Researcher: The target is an SCP2 domain-containing protein from Bacillales, possibly just one domain of it, and the binder is a nanobody.

Target sequence: MIGMGRLLFELGERLQGKAHLQFITAGWERSIRIVVDDSPSQWQLTIAKGVASWDVWTEEQPADLIIRGAEKQMQMLFGGDELVYVLAKEKVHIAGPLRDQLKLDAILRLTCR

Starting nanobody: QVQLQESGGGLVQAGGSLRLSCAASGTVSRINSAGWYRQAPGKERELVAGIISNGETFYADSVKSRFTISRDNAKNTVYLQMNSLKPEDTAVYYCAAVIIGRDYGYYWGQGTQVTVSS

Folding the sequences together gives this model.
């Protein structure tokens, strides 16, 4: 199991490597707070202009979506395997506007290998 | 125009050291995170090391303890110190970085050759 920082870094590369992802992320700029149940750190993932960036979350940073779950589920969710992603999605909690959740789901499935 | 420029590559004997640099130019915006990738002839590109915004670092198992990634935020530059080099480290090394702010984007350098002779 790799650290969250590396996991998100590799996700960012996969987003860059697929031209159709550049298209579907055009004009969609959102922040996602990632709450890892078994870790003291929380993460903020930002997807904007077809690029993912991230940092350790602080209280001053509002988020459009929140994903909560154990670190193992985060590994499965962001690791780039579509079958594993589908399983993990049922084990994490995702909060935020439904249309943004559906867009994020499409993005994450399309970043899978 | 934002550009990442790698430098520091070259030919070195096994057991030697090299320090690669990756400088972001054409922007005042800061590197959020960066990584070094390498690709040997006939092989897939692999992530070698990365550094994220909070200073946390990570490494491929094949280079752990021998390579060190670091950054100088004032110079907007990322470094890869490569010690105890082996012939199997021979590859083109690429820098990639996420830049945030006005020049938000994901950028790649053009690569620098590292050749380790036995």
């Amino acid at each position: 199991m790799i650290g969250m920082g590396r996991l998100l870094f590799e996700l960012g590369e996969r987003l860059q490597g697929k031209a159709h992802l550049q298209f579907i992320t055009a004009g969609w700029e959102r922040s996602i707070r990632i709450v890892v149940d078994d870790s003291p750190s929380q993460w903020q993932l930002t997807i904007a202009k077809g690029v993912a960036s991230w940092d350790v979350w602080t209280e001053e940073q509002p988020a459009d979506l929140i994903i909560r779950g154990a670190e193992k589920q985060m590994q499965m969710l962001f690791g780039g395997d579509e079958l594993v992603y589908v399983l993990a999605k049922e084990k994490v909690h995702i909060a935020g506007p439904l249309r943004d959740q559906l867009k994020l789901d499409a993005i994450l499935r399309l970043t899978c290998r | 125009q934002v550009q990442l420029q790698e430098s520091g590559g070259g030919l070195v004997q096994a057991g030697g050291s090299l320090r690669l640099s990756c400088a972001a130019s054409g922007t005042v915006s800061r590197i959020n995170s960066a990584g070094w990738y390498r690709q040997a002839p006939g092989k897939e590109r692999e992530l070698v090391a990365g550094i994220i915004s909070n200073g946390e670092t990570f490494y491929a198992d094949s280079v752990k303890s021998r390579f060190t990634i670091s950054r100088d935020n004032a110079k907007n530059t990322v470094y890869l110190q490569m010690n105890s080099l082996k012939p199997e480290d021979t590859a083109v090394y690429y820098c990639a970085a996420v830049i945030i702010g006005r020049d938000y984007g994901y950028y790649w350098g053009q690569g620098t050759q590292v050749t380790v002779s036995s």

Where is the site?

Modeller: It spans a helical face of the target, including R6, F9, E13 and Q16, and a neighbouring strand, V51 to V56. Numbering runs sequentially along each chain, without an antibody scheme. All the structures and binding effects here are computed, and would take experiments to confirm.

Researcher: With the starting nanobody as the baseline, what does F58Q in CDR2 do?

Modeller: Predicted binding is far weaker. Binder F58 lies against target R6 and F9, and with glutamine the nanobody has no reliable placement. An aromatic ring probably suits that arginine stem and phenyl ring better than a polar amide does.

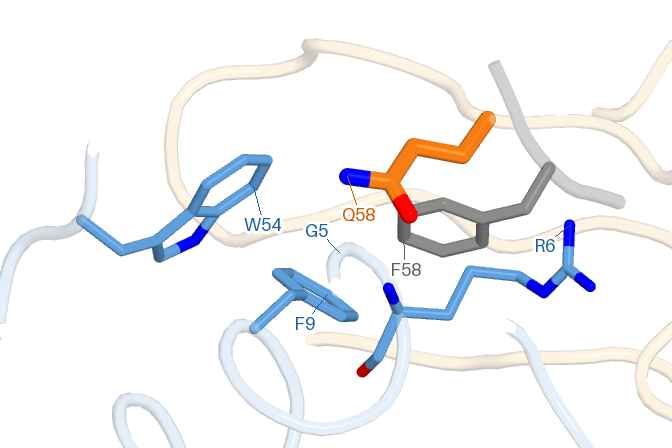
F58Q near target G5, R6, F9 and W54, with the old side chain gray, the new one orange and target residues blue. In every panel, a dashed line is a polar contact in that particular model; the text counts only contacts that most of the models share.

Researcher: And I100V, in CDR3?

Modeller: It scores level with the baseline, which stays. Either side chain only grazes target S53, so removing a methyl group changes little. Elsewhere, binder Y37 leaves target F9 and binder Y106 leaves target E13, at no apparent cost.

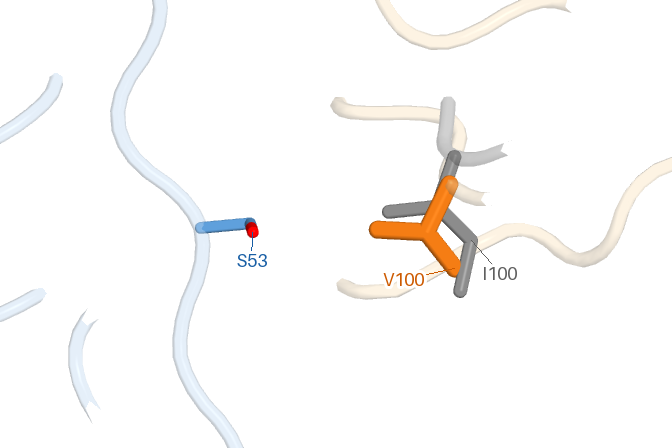
I100V beside target S53.

Researcher: What about N32I in CDR1 with S53N in CDR2?

Modeller: Computed binding goes down. Isoleucine cannot keep binder N32's hydrogen bond to the backbone of target W54, though the new N53 still bonds to target D55. Binder S33 and I52 also slip off that tryptophan. A looser hold there may be the cause, but neither mutation is isolated.

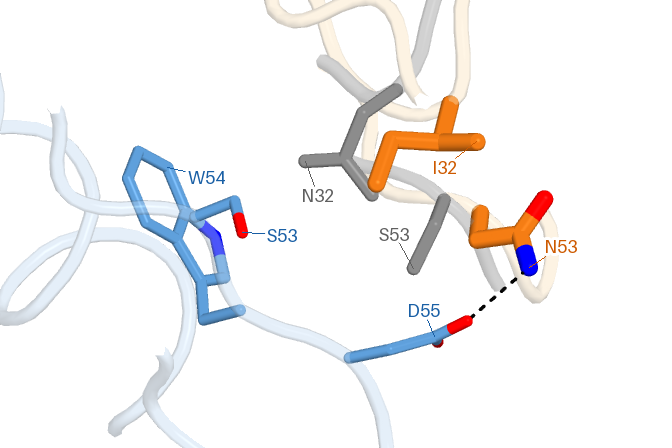
N32I and S53N with target S53, W54 and D55.

Researcher: How does Y106L in CDR3 fare?

Modeller: It is a large predicted loss. The tyrosine covers target E13, Q16 and V51, while leucine reaches only Q16 and V51. Since I100V sheds the same E13 contact harmlessly, the missing flat ring may matter more than that contact.

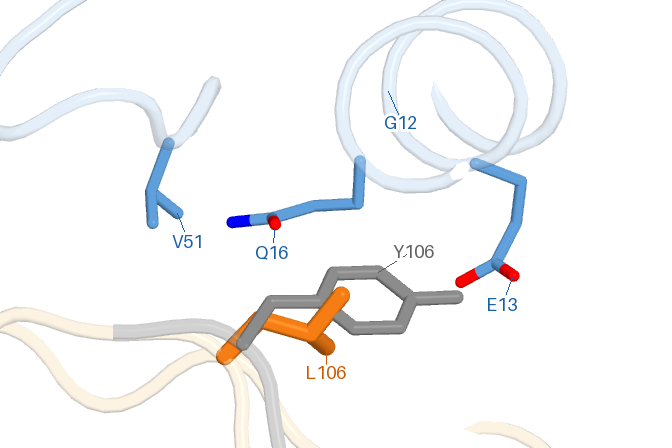
Y106L among target G12, E13, Q16 and V51.

Researcher: Suppose Y106L comes with S53V.

Modeller: The pair scores far below the baseline, and no dependable complex emerges. Valine cannot make binder S53's hydrogen bond to target D55, but Y106L is already costly alone, so valine's share is unknown.

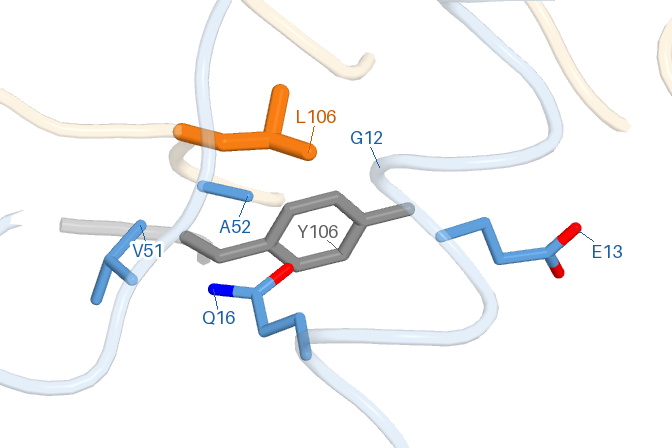
Y106L near target G12, E13, Q16, V51 and A52.

Researcher: What happens with I52S in CDR2 plus Y106F?

Modeller: Predicted binding is stronger, and this becomes the baseline. Binder F106 keeps target E13 and Q16, and trades V51 for F9 and G12. Without the hydroxyl, the ring may settle more closely on the helix. Binder S52 keeps target W54 but gives up isoleucine's contacts with G5 and W43, and binder Y59 loses its backbone hydrogen bond to target R6. The credit cannot be divided between the mutations.

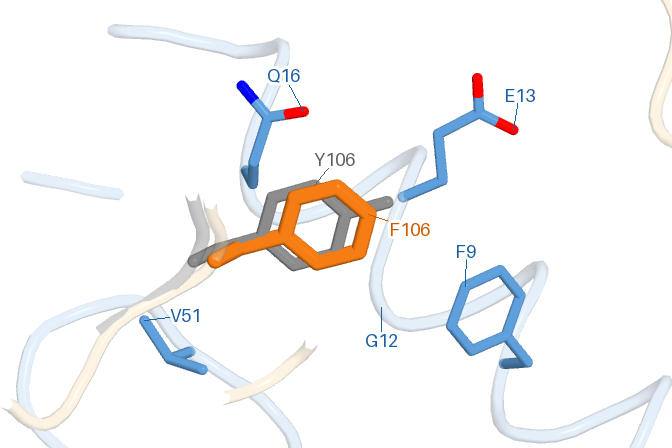
Y106F with target F9, G12, E13, Q16 and V51.

Researcher: From there, what of F58Y with G105F in CDR3?

Modeller: Computed binding drops sharply, leaving the docking uncertain. In the baseline, binder F58 fits against target G5, R6 and F9, while binder G105 only brushes target V51. An added hydroxyl could crowd the first spot, or a bulky ring could disturb CDR3.

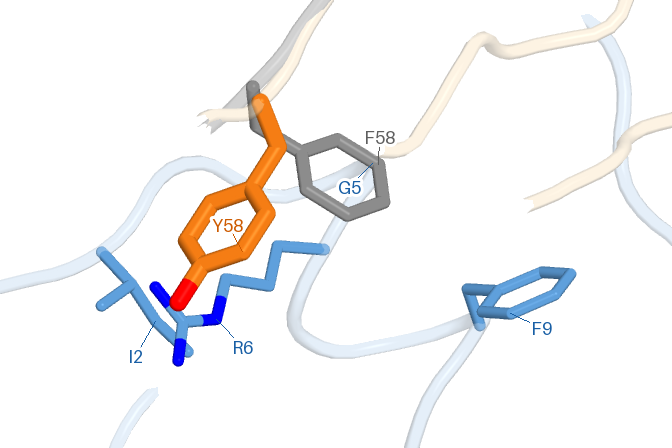
F58Y overlaid on the baseline pose, near target I2, G5, R6 and F9.

Researcher: And G35P in CDR1 together with N54G in CDR2?

Modeller: This variant scores far below the baseline and finds no clear binding position. The original residues make only glancing contact, binder G35 with target F9 and binder N54 with target D55 and V56. Those contacts explain little, though proline may distort the nanobody strand it sits in.

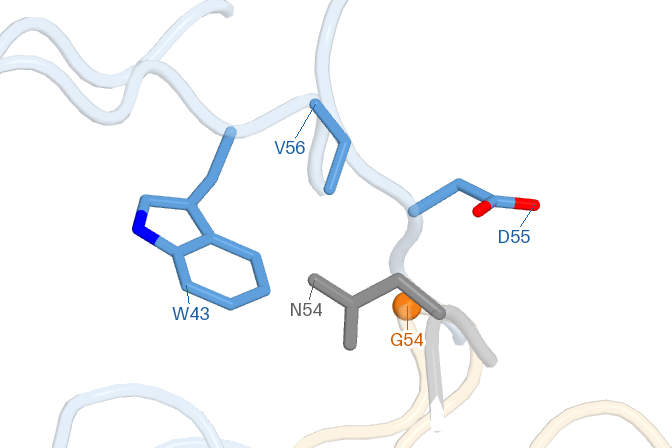
N54G overlaid on the baseline pose, near target W43, D55 and V56.

Researcher: What does G105K do by itself?

Modeller: It brings a predicted gain and is carried forward. Lysine, like glycine, hardly meets target V51. Meanwhile binder S53 loses its hydrogen bond to target D55, and binder Y104 leaves target K49. The contacts do not account for the improvement.

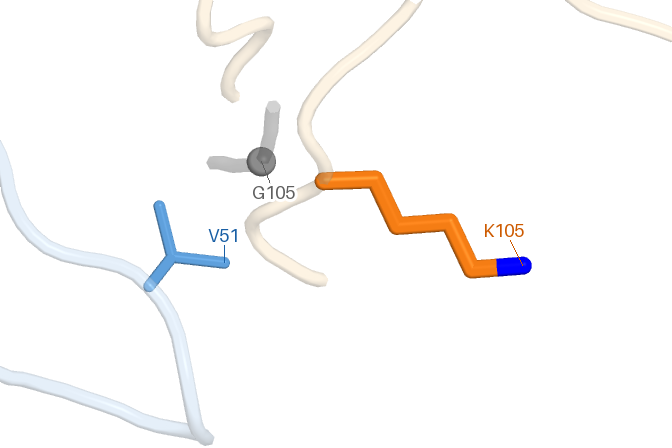
G105K beside target V51.

Researcher: On that baseline, how about F58Y with K105L?

Modeller: Predicted binding is much weaker, with no trustworthy arrangement of the chains. Binder F58 now nestles among target G5, R6, F9 and W54, whereas binder K105 is peripheral. Both variants containing F58Y fare badly, suggesting little tolerance for a hydroxyl there, although each also alters position 105.

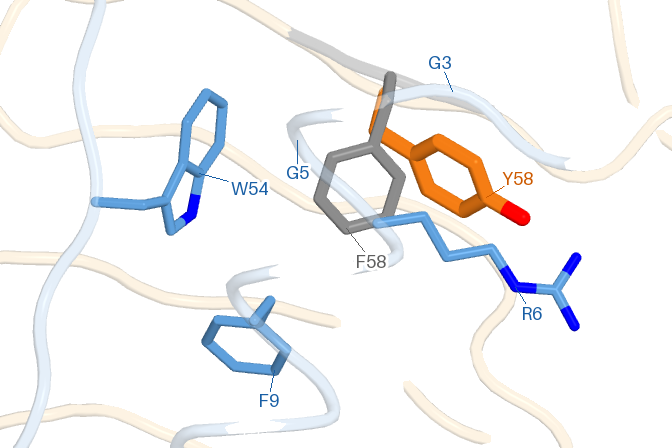
F58Y overlaid on the baseline pose, among target G3, G5, R6, F9 and W54.

Researcher: What about V98L and F106R, both in CDR3?

Modeller: The predicted loss is large. Binder L98 keeps target V51 and adds S53, but binder R106 lets go of target F9 while staying on E13 and Q16. Binder S33 also leaves F9, and binder R45 loses its salt bridge to E13. Arginine might seem a natural partner for that glutamate, yet the result fits a preference for an aromatic ring, with V98L's part unresolved.

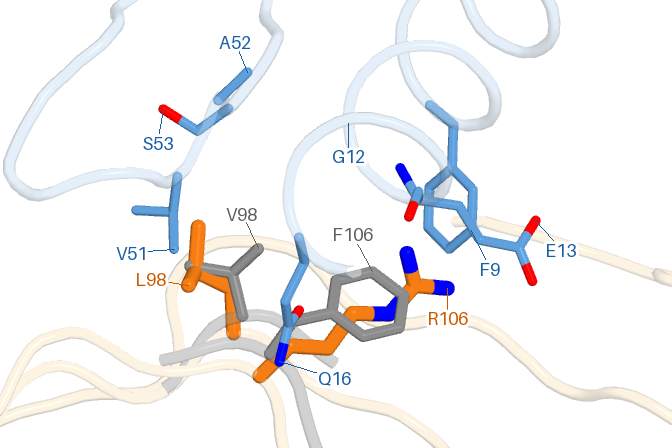
V98L and F106R with target F9, G12, E13, Q16 and V51 to S53.

Researcher: And G35A alone?

Modeller: Computed binding goes down. Alanine presses on target F9 where glycine only skims it, and binder L47 picks up target R6. Added contact need not mean better fit: the glycine probably leaves room that F9 needs.

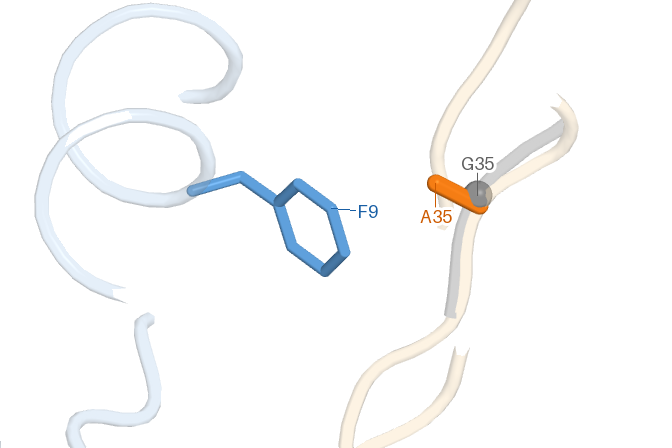
G35A beside target F9.

Researcher: What comes of S33R in CDR1 with S52R?

Modeller: They score far below the baseline, and the nanobody docks differently. Binder S33 normally touches target F9, while binder S52 rests on target W54 and hydrogen-bonds to D55. Now binder R33 forms a salt bridge with target E82, and binder R52 with target D81. The long, charged side chains probably fit the original site poorly, and the new pairings do not compensate.

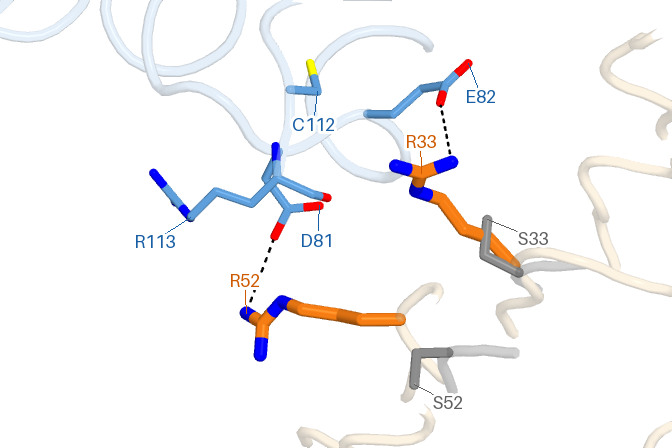
S33R and S52R near target D81, E82, C112 and R113, with the old binder overlaid on the new pose.

Researcher: How does G35L do with R102K in CDR3?

Modeller: Computed binding falls steeply, and this pose also differs. Binder L35 meets target S53 and W54 instead of F9, and binder K102 has no lasting contact, whereas R102's backbone bonds to target K49. Crowding at position 35 would agree with the alanine result, though R102K may contribute.

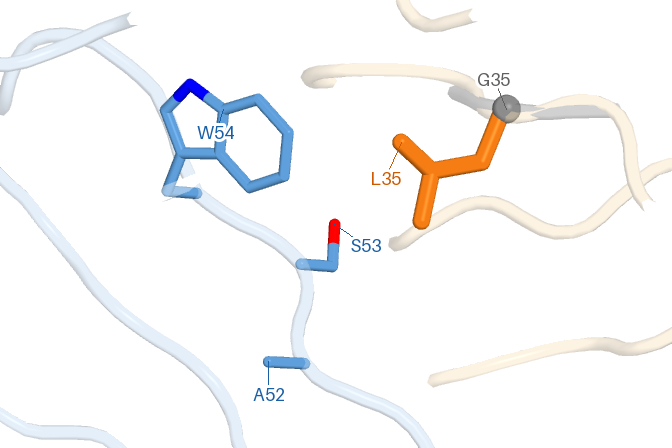
G35L near target A52, S53 and W54, with the old binder overlaid on the new pose.

Researcher: What about F58K?

Modeller: Predicted binding is far weaker, and the nanobody's placement is unresolved. Lysine removes the ring lying against target G5, R6, F9 and W54 and puts a positive charge near that arginine. Both effects are plausibly unfavorable.

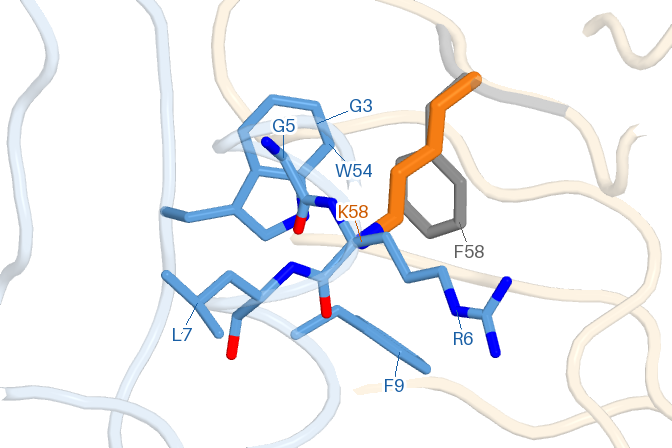
F58K overlaid on the baseline pose, near target G3, G5, R6, L7, F9 and W54.

Researcher: And V98L paired with Y104N in CDR3?

Modeller: That is a predicted loss. Binder position 98 touches target V51 either way. Binder Y104 spans target A48 and V51, but the shorter asparagine reaches only V51. Reduced coverage of this nonpolar patch is a likely reason, though the leucine could share the blame.

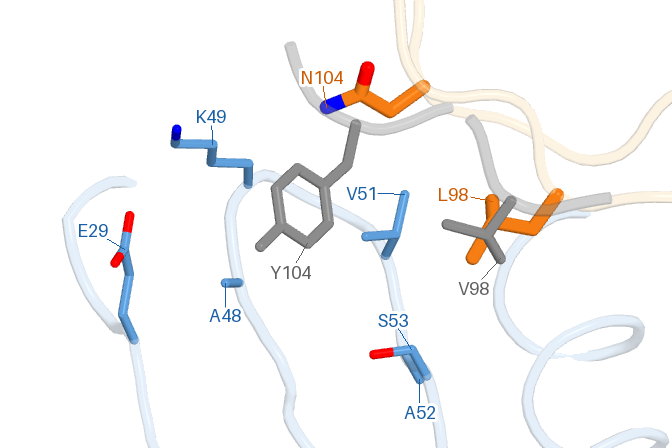
V98L and Y104N with target E29, A48, K49 and V51 to S53.

Researcher: What do I51W and S52H do in CDR2?

Modeller: Together they score below the baseline. Binder W51 makes no consistent contact, where isoleucine grazes target W54. Binder H52 bonds to the backbone of W54 in place of serine's bond to target D55, and binder N54 loses its hydrogen bonds to D55 too. Binder R30 gains a salt bridge to that aspartate, but it seems not to make up for the disrupted CDR2 network.

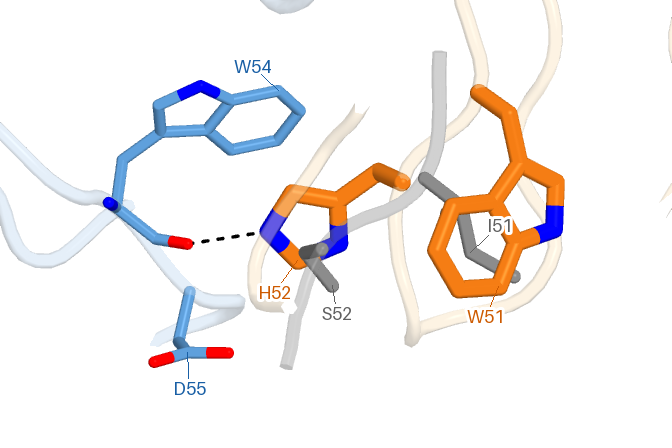
I51W and S52H with target W54 and D55.

Researcher: How about S33V with E56N in CDR2?

Modeller: Computed binding goes up, making this the baseline. Binder V33 keeps target F9 and adds S53 and W54, placing a compact nonpolar group against both aromatic residues. Binder N56 gives up target W43, retains W54 and V56, and hydrogen-bonds to D55. A neutral amide should suit that aspartate better than a negative glutamate. Either mutation, or both, could supply the gain.

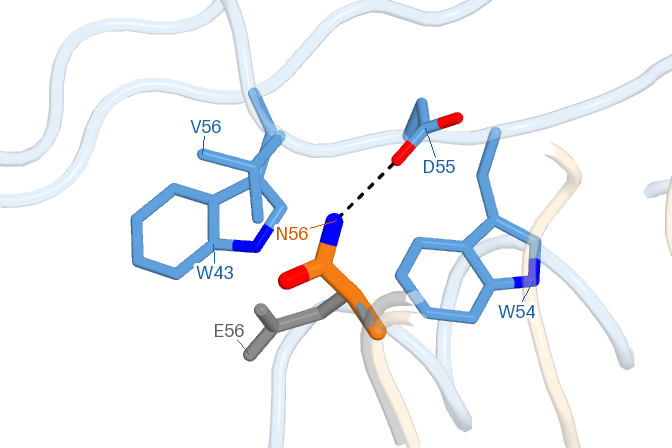
E56N with target W43, W54, D55 and V56.

Researcher: And F58N?

Modeller: It scores far below the baseline, with no well-defined complex. Asparagine is probably too small and polar to replace the ring against target G5, R6, F9 and W54.

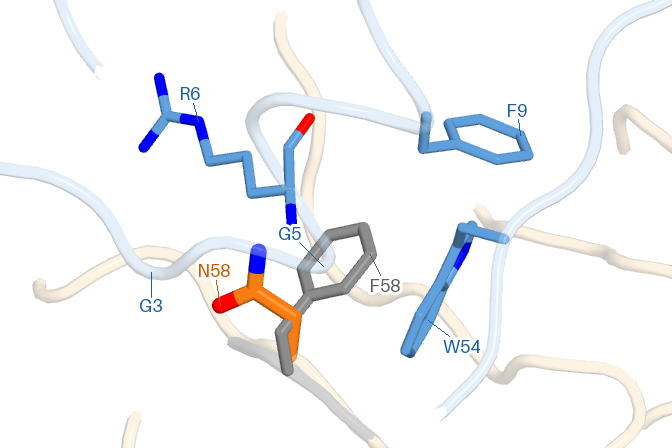
F58N overlaid on the baseline pose, near target G3, G5, R6, F9 and W54.

Researcher: Which design comes out best overall?

Modeller: The one carrying S33V, I52S, E56N, G105K and Y106F. Its predicted binding is far stronger than the starting nanobody's, and its modelled interface is well defined.

Final nanobody: QVQLQESGGGLVQAGGSLRLSCAASGTVSRINVAGWYRQAPGKERELVAGISSNGNTFYADSVKSRFTISRDNAKNTVYLQMNSLKPEDTAVYYCAAVIIGRDYKFYWGQGTQVTVSS

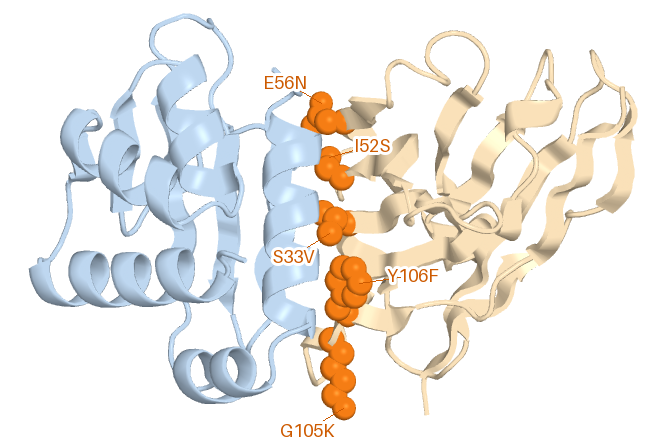
The final complex, with the target pale blue, the binder pale orange and side chains that differ from the start as orange spheres.

Researcher: So what does this target want from a binder?

Modeller: The predictions favor nonpolar packing around target F9 and W54, with neutral hydrogen-bonding partners for target D55. Binder F58 is the clearest requirement, since every variant replacing it is a large predicted loss. Binder position 106 favors an aromatic ring against the target helix, phenylalanine in the best design. Binder V33, Y37 and L47 also surround target F9, and binder G35 appears to leave it room.

Along the target strand, the best design sets binder S52, N54 and N56 against D55, and binder V98 and Y104 against V51, though support for these comes from paired mutations. Lysine is favored over glycine at binder position 105, for reasons the contacts leave open.

The predictions argue against polar or charged replacements at binder position 58, leucine at 106, anything larger than glycine at 35, and probably bulky side chains at 52. They also caution against extra contacts or salt bridges that come at the expense of the fit around target F9, W54 and D55.